# Shaping a nanobody against a Flavobacterium PKD domain-containing protein

The target is a PKD domain-containing protein from an unclassified Flavobacterium, possibly just one domain of it.

Target sequence: MKKIATFIILGVVFFMTNSCGKDVEESIIDCLGETALASVKYAADPANPKKINFTYQYDGKGTLHSVKWTFGDGKTETVNGNTVSHIYETAGGYSAEGDAVVSINKSQCTLIHKKGVTVE

The site has two main parts. The target's helical stretch presents acidic E25, followed by I28, I29, C31, L32, T35 and A36. Beside it, a target strand runs from S107 to H113.

The binder is a 120-residue nanobody, starting as: EVQLAESGGGLVEPGGSLRLSCAASGRTSGILAMGWGRQAPGKQRELVATITIDGTIYYVDSVKGRFTISRDNAKNTVYLQMNSLKPEDTAVYYCNAATLISPNVYRVSWGQGTQVTVSS

Computed backbone of the complex, before any changes:
Amino acid sequence: MKKIATFIILGVVFFMTNSCGKDVEESIIDCLGETALASVKYAADPANPKKINFTYQYDGKGTLHSVKWTFGDGKTETVNGNTVSHIYETAGGYSAEGDAVVSINKSQCTLIHKKGVTVE
Amino acid sequence: EVQLAESGGGLVEPGGSLRLSCAASGRTSGILAMGWGRQAPGKQRELVATITIDGTIYYVDSVKGRFTISRDNAKNTVYLQMNSLKPEDTAVYYCNAATLISPNVYRVSWGQGTQVTVSS
């Protein structure tokens, strides 16, 4: 998708061809910009220290559709919102990951954020 | 998957320079852009600089003329040369990469971050 804008033979072509090449580069910049507006947060559940409540925080202008969570203990879960709860069987340090599907303009981005989690 | 490893952060006096490096490893085929974001304490993350495989470069306005992004294609490594550093540049700097999954669908990943502190 890095190709130079192709001339379309007919009347409105000039505007469209400029947009085509520029759209790809703008889509890449948009996705990179949106990743800067996202992060993973967590807190242990007050009643169960092995239950971790994760939040994928997204403050960008796009639409968050889903988050695939990888909890670092070999388990995963995909949710259609920005929060999930997960119970770890063993205390320890884990690297959790949220892979959020976000749409912005004409682009769909998967925004990957990791967070170190200490479970008591 | 793409793994990103940042280095080169540190403490520097105002007016000084630092050079950040980010090496990409893993499934690096399909990377269309690499770049840098930053997050200062209490602030929203912002995109700082991006370089696409076509050589298009983006900078946020606050760093133009002071920061230079470059790429070593042979090493899958991107650099951020930061000159004329100001206290306002104090932040955790994150490397990021955009990979094309399908037309207009990008997977965006980033590293763990490296601290840059500008203090007299």
């Amino acid at each position: 998708m890095k190709k130079i804008a192709t001339f379309i033979i007919l009347g409105v072509v000039f505007f469209m061809t400029n947009s085509c090449g520029k759209d790809v580069e703008e889509s890449i910049i948009d996705c990179l910009g949106e990743t800067a507006l996202a992060s993973v947060k967590y807190a242990a559940d007050p009643a169960n220290p092995k239950k971790i409540n994760f939040t994928y925080q997204y403050d960008g202008k796009g639409t968050l559709h889903s988050v695939k969570w990888t909890f670092g203990d070999g388990k995963t879960e995909t949710v259609n919102g920005n929060t999930v709860s997960h119970i770890y069987e063993t205390a320890g340090g884990y690297s959790a990951e949220g892979d959020a599907v976000v749409s912005i303009n004409k682009s769909q981005c998967t925004l990957i954020h990791k967070k170190g989690v200490t479970v008591e | 998957e793409v793994q990103l490893a940042e280095s080169g952060g540190g403490l520097v006096e105002p007016g000084g320079s630092l050079r950040l490096s980010c090496a990409a490893s893993g499934r690096t085929s399909g990377i269309l852009a690499m770049g840098w974001g930053r997050q200062a304490p209490g602030k929203q993350r912002e995109l700082v600089a991006t370089i696409t495989i076509d050589g298009t470069i983006y900078y946020v306005d606050s760093v133009k003329g002071r920061f230079t992004i470059s790429r070593d294609n042979a090493k899958n490594t991107v650099y951020l040369q930061m000159n004329s550093l100001k206290p306002e540049d104090t932040a955790v700097y994150y490397c990021n990469a955009a990979t094309l999954i399908s037309p207009n669908v990008y997977r965006v990943s980033w590293g763990q971050g490296t601290q840059v502190t500008v203090s007299s």

All structures and binding outcomes here are computed, and none is measured. Each candidate changes binder residues in the best design so far and is compared with that design. Numbering runs sequentially along each chain, and residues belong to the binder unless assigned to the target.

## CDR3 along the target's strand

Would the V105P/R107L candidate bind more weakly or more strongly than the starting design?

Result: More weakly, the prediction says. V105 originally rests against target Q108, while R107 forms a salt bridge with target D99 and lies across target T110 and I112. Leucine cannot make that bridge, and proline may distort the neighboring strand pairing. The candidate cannot be placed reliably, so both explanations are inferences.

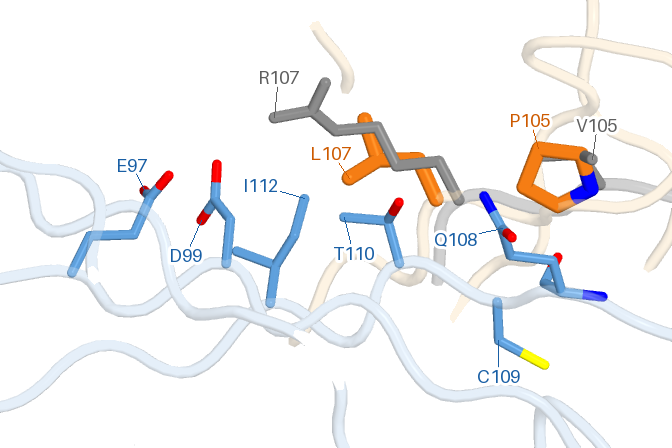
V105P/R107L overlaid on the earlier pose near target D99, Q108, T110 and I112, with old side chains gray, new ones orange and target residues blue. Throughout, dashed lines are the polar contacts of just the one model drawn; a bond that most other predictions lack is treated as absent in the text.

## Between the helix and the strand

Does T56S/A98R leave the nanobody a better or a worse binder?

Result: Worse, as modelled. In the starting design, T56 in CDR2 hydrogen-bonds to target E25, and A98 in CDR3 touches target L32. No dependable pose emerges afterward. A long, charged arginine plausibly suits that hydrophobic surface poorly, though the serine may contribute.

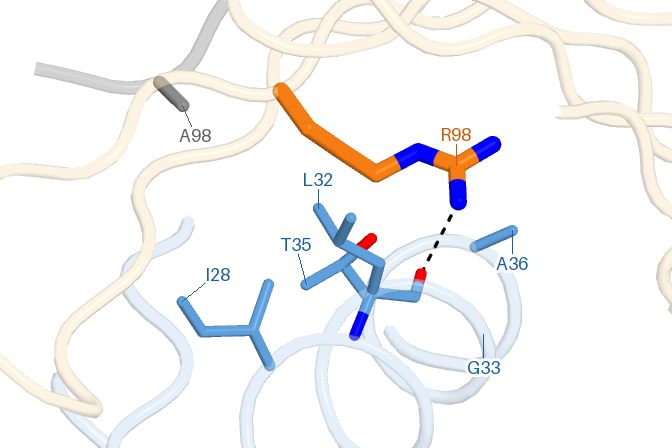
A98R beside target I28, L32 and T35.

How would you rate L100F/V108R for binding?

Result: Very harmful, by prediction. L100 has no lasting contact, but V108 nestles among target C31, L32, T35 and L111, its backbone hydrogen-bonded to target T110 and I112. The new arrangement is uncertain, but arginine is probably too large and polar for this junction.

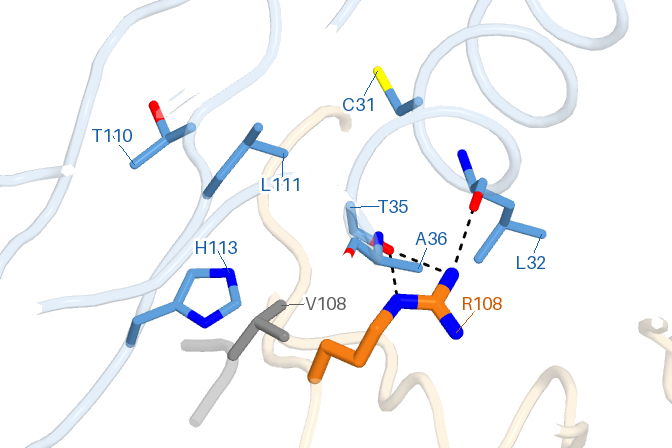
V108R among target C31, L32, T35 and L111.

Imagine changing only I53V/V108L. How would affinity compare?

Result: Predicted affinity is about the same, so the starting design stays. Position 53 makes no steady contact in either form. L108 still reaches target C31, L32 and T35, but loses target L111 and the backbone bond to target I112. Elsewhere, T52 gains target E25 and T50 loses target I29. A somewhat larger aliphatic side chain seems tolerable in this setting.

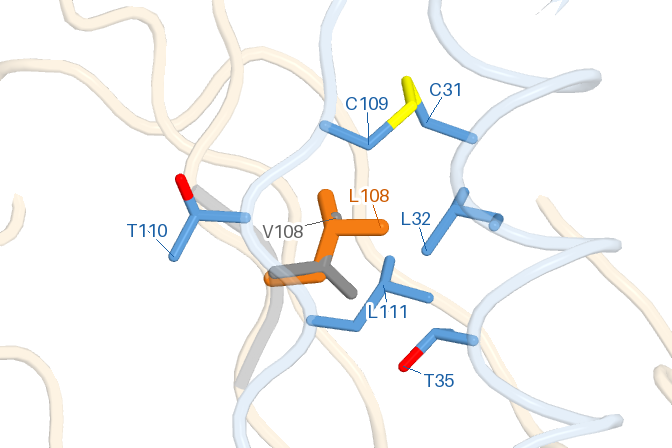
V108L among target C31, L32, T35 and L111.

## The helix's hydrophobic face

Does A98L/P103N weaken or strengthen the association?

Result: It greatly strengthens the modelled association, and both changes are carried forward. Where alanine touches only target L32, L98 spans target I28 and L32. Position 103 has no steady contact before or after. The pose shifts: L47 gains target A36, while T50, T56 and Y106 each give up a contact. Better coverage of the hydrophobic helix is the likely reason for the gain, although N103 could also alter the loop's shape.

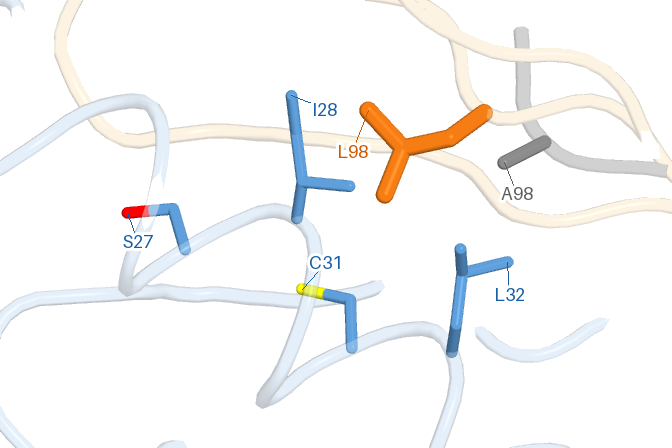
A98L beside target I28, C31 and L32.

Does L98A/L100P raise binding?

Result: No, it sharply lowers predicted binding. Alanine only grazes target I28 and L32, and position 100 still has no steady contact. The binder shifts, and Y106 loses target S107. Since N103 remains, this supports a role for L98, but proline could do its own damage by constraining CDR3.

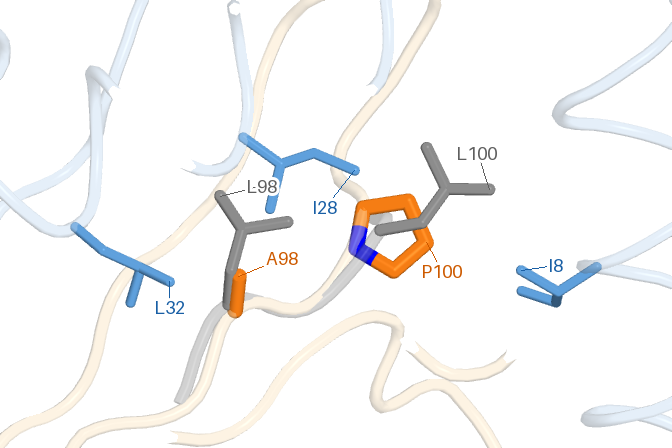
L98A/L100P near target I28 and L32, with the old binder overlaid on the new pose.

## The CDR3 strand and its side chains

Would Y106H/V108Y bind more weakly or more strongly than the best design so far?

Result: Far more weakly, by prediction. Y106 lies against target S27, C31 and S107, and V108 against target C31, T35 and L111. Both also pair with the target strand through their backbones, tying the two parts of the site together. The candidate has no trustworthy pose. Histidine may cover too little, while tyrosine may overcrowd the valine's space.

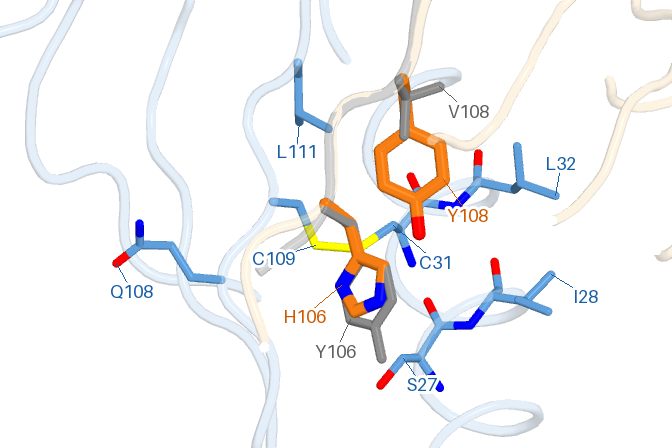
Y106H/V108Y overlaid on the earlier pose near target S27, C31, L32 and L111.

With N104M/V108T, does the nanobody hold the target better or worse?

Result: Much worse, as computed. M104 keeps the backbone bond to target Q108 and adds contact with target K106. T108 retains its strand pairing and hydrogen-bonds to target T35, but loses target L111. As the pose shifts, framework W110 loses its hydrogen bond to target T35 and its contact with target H113. Threonine resembles valine in shape, so its polarity is a suspect, though methionine cannot be excluded. A new hydrogen bond need not be a net gain.

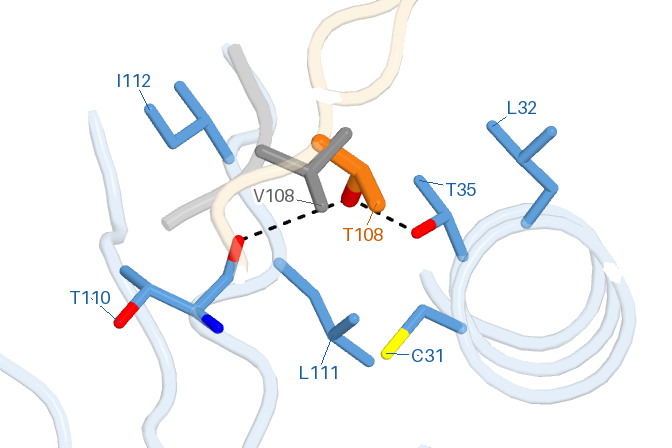
V108T among target C31, L32, T35 and L111.

## Around target I28 and L32

How does T50N/L98Y rate as a change to binding?

Result: It is expected to be very harmful. T50 touches target L32, and L98 covers target I28 and L32. The candidate finds no reliable placement. Asparagine lacks threonine's methyl group, and tyrosine's rigid ring may not fit where leucine does.

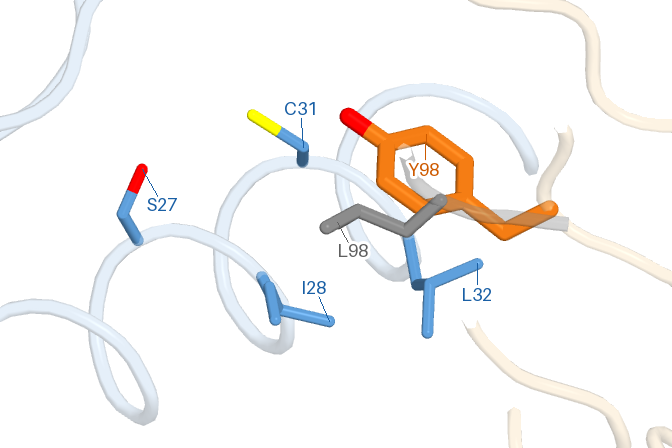
L98Y beside target S27, I28, C31 and L32.

Suppose the only difference is L98W/R107D. What happens to affinity?

Result: Predicted affinity is far lower. Before the change, L98 sits on the helix and R107 lies over target T110 and I112. The new pose is unresolved. Tryptophan may be too bulky, while aspartate shortens the side chain at 107 and may bring negative charge near target D99.

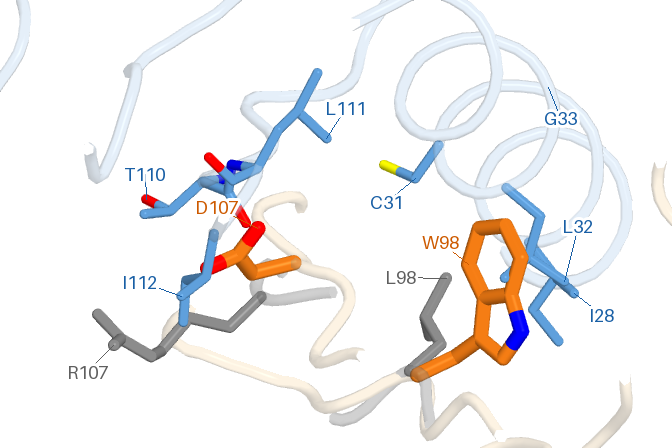
L98W/R107D overlaid on the earlier pose near target I28, L32, T110 and I112.

## Where CDR3 meets the framework

Does V108L/S109F strengthen the association or weaken it?

Result: It greatly weakens the computed association. L108 touches target T35 and A36 but lacks valine's backbone bonds. S109 brushes target I112, whereas F109 finds no steady partner. In the shifted pose, N104 and Y106 also lose their backbone bonds to target Q108, suggesting disrupted strand pairing. V108L is tolerated alongside I53V, so phenylalanine or the newer background may make the difference.

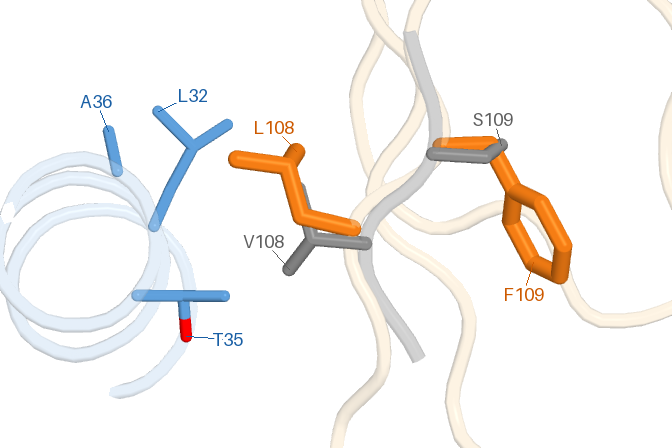
V108L/S109F near target L32, T35 and A36, with the old binder overlaid on the new pose.

Would you say Y106H/S109R raises binding?

Result: No, modelled binding falls steeply. H106 preserves the backbone bonds but no longer reaches target S107. R109 rests on target I112, yet brings its positive charge close to target K114. Reduced packing and charge repulsion could both contribute.

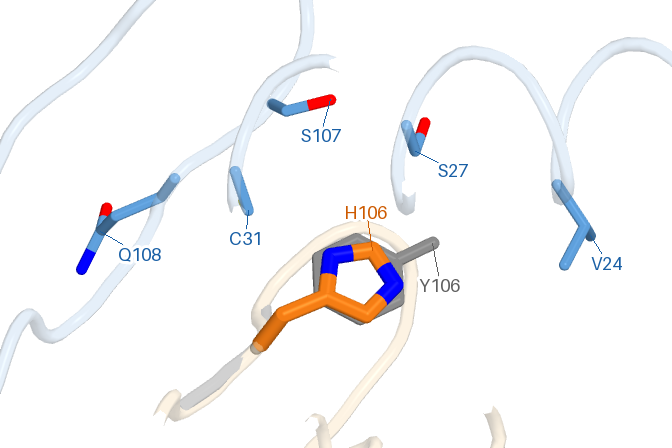
Y106H near target S27, C31, S107 and Q108.

## CDR2 and CDR3 around the helix

Would T56G/N96R bind more strongly or more weakly?

Result: Much more weakly, the prediction says. In the best design so far, T56 has no steady contact and N96 only skims target L32, so lost contacts explain little. With no credible new pose, one can only infer that arginine crowds the helix or glycine loosens CDR2.

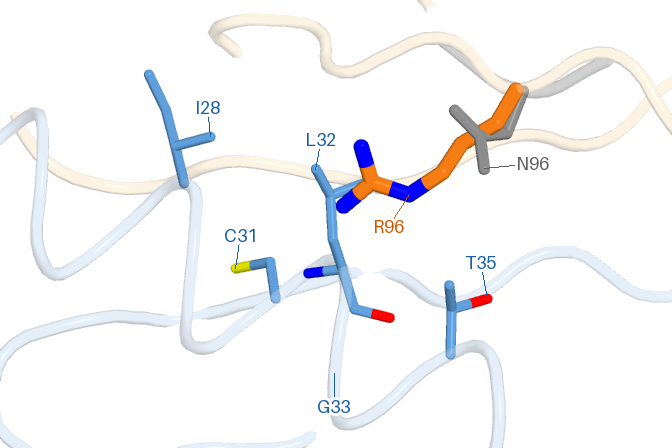
N96R overlaid on the earlier pose near target I28, L32 and T35.

Can you tell whether Y59G/Y106H leaves the nanobody gripping the target better or worse than the best design so far?

Result: Far worse, as modelled. H106 keeps its backbone bonds and target C31, but loses target S27 and S107. Position 59 has no steady contact either way, though glycine could destabilize the nanobody. Preserving strand pairing appears not to be enough.

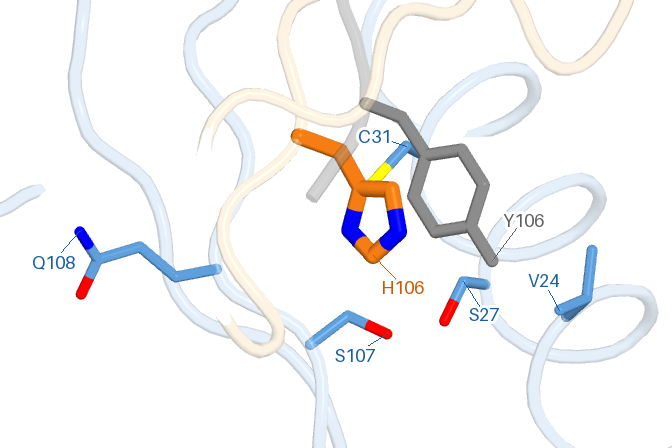
Y106H beside target V24, S27, C31 and S107.

How would you rate D54R/I101V?

Result: Beneficial to predicted binding, and both changes are carried forward. D54 has no steady contact, while R54 lightly touches target G21 and E25. Position 101 makes no lasting contact in either form. Elsewhere, T52 gains a hydrogen bond to target E25, A33 meets target I28, and Q44 meets target L37. D54 lies near target E25 in the starting design, so reversing its charge plausibly suits this acidic spot, although the two changes are not tested separately.

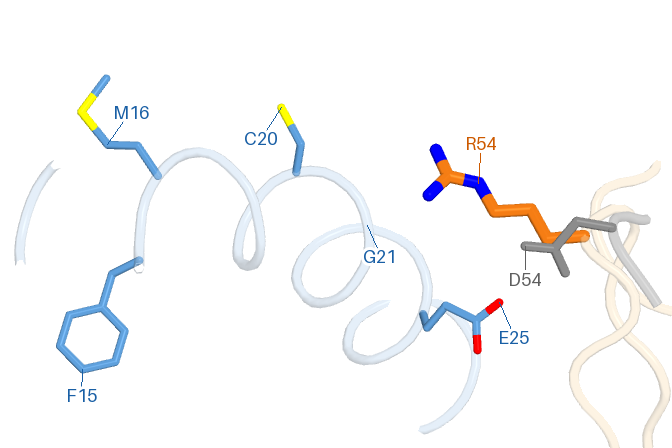
D54R near target C20, G21 and E25.

Imagine a version differing only by L98Y/S109M. How would its affinity compare?

Result: Computed affinity is much lower. L98 covers target I28 and L32, and S109 now rests against target I112. The candidate has no well-defined pose. Methionine may share responsibility, but the outcome matches the other candidates with an aromatic residue at 98.

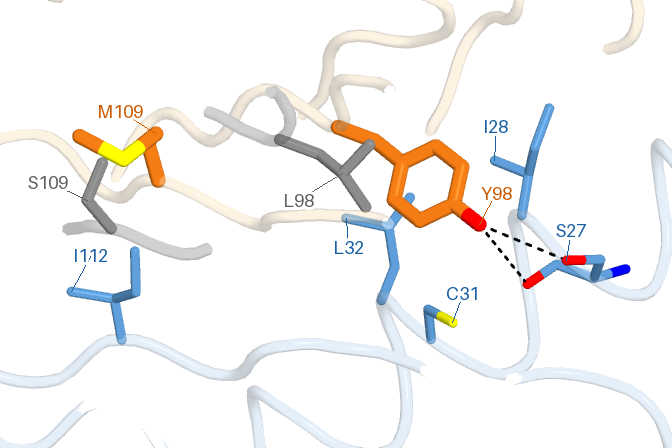
L98Y/S109M near target I28, L32 and I112.

## The whole interface

The best design overall carries D54R/A98L/I101V/P103N. It is predicted to bind far better than the start, with a confidently modelled interface.

Final sequence: EVQLAESGGGLVEPGGSLRLSCAASGRTSGILAMGWGRQAPGKQRELVATITIRGTIYYVDSVKGRFTISRDNAKNTVYLQMNSLKPEDTAVYYCNALTLVSNNVYRVSWGQGTQVTVSS

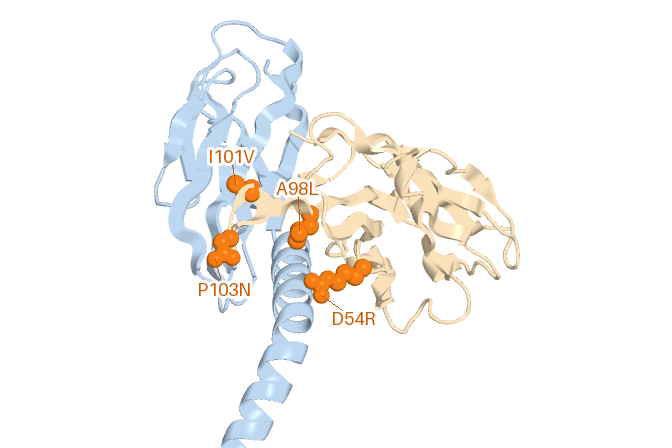
The final complex, with the target pale blue, the binder pale orange and side chains that differ from the start as orange spheres.

The predictions favor a binder that pairs with the target's strand while covering its helix. N104, Y106 and V108 supply backbone bonds to target Q108, T110 and I112. The favored side chains are leucine at 98 over target I28 and L32, tyrosine at 106, and compact, nonpolar valine at 108. R107 lies along the strand, and framework L47 and W110 extend the helix coverage. Near target E25, the favored design offers hydroxyl groups at T52, T56 and Y58, with a positive charge at 54.

Because changes come in pairs, individual preferences remain inferences. The predictions argue against arginine at 96, arginine or aromatics at 98, histidine at 106, leucine or aspartate at 107, polar or aromatic residues at 108, and large side chains at 109.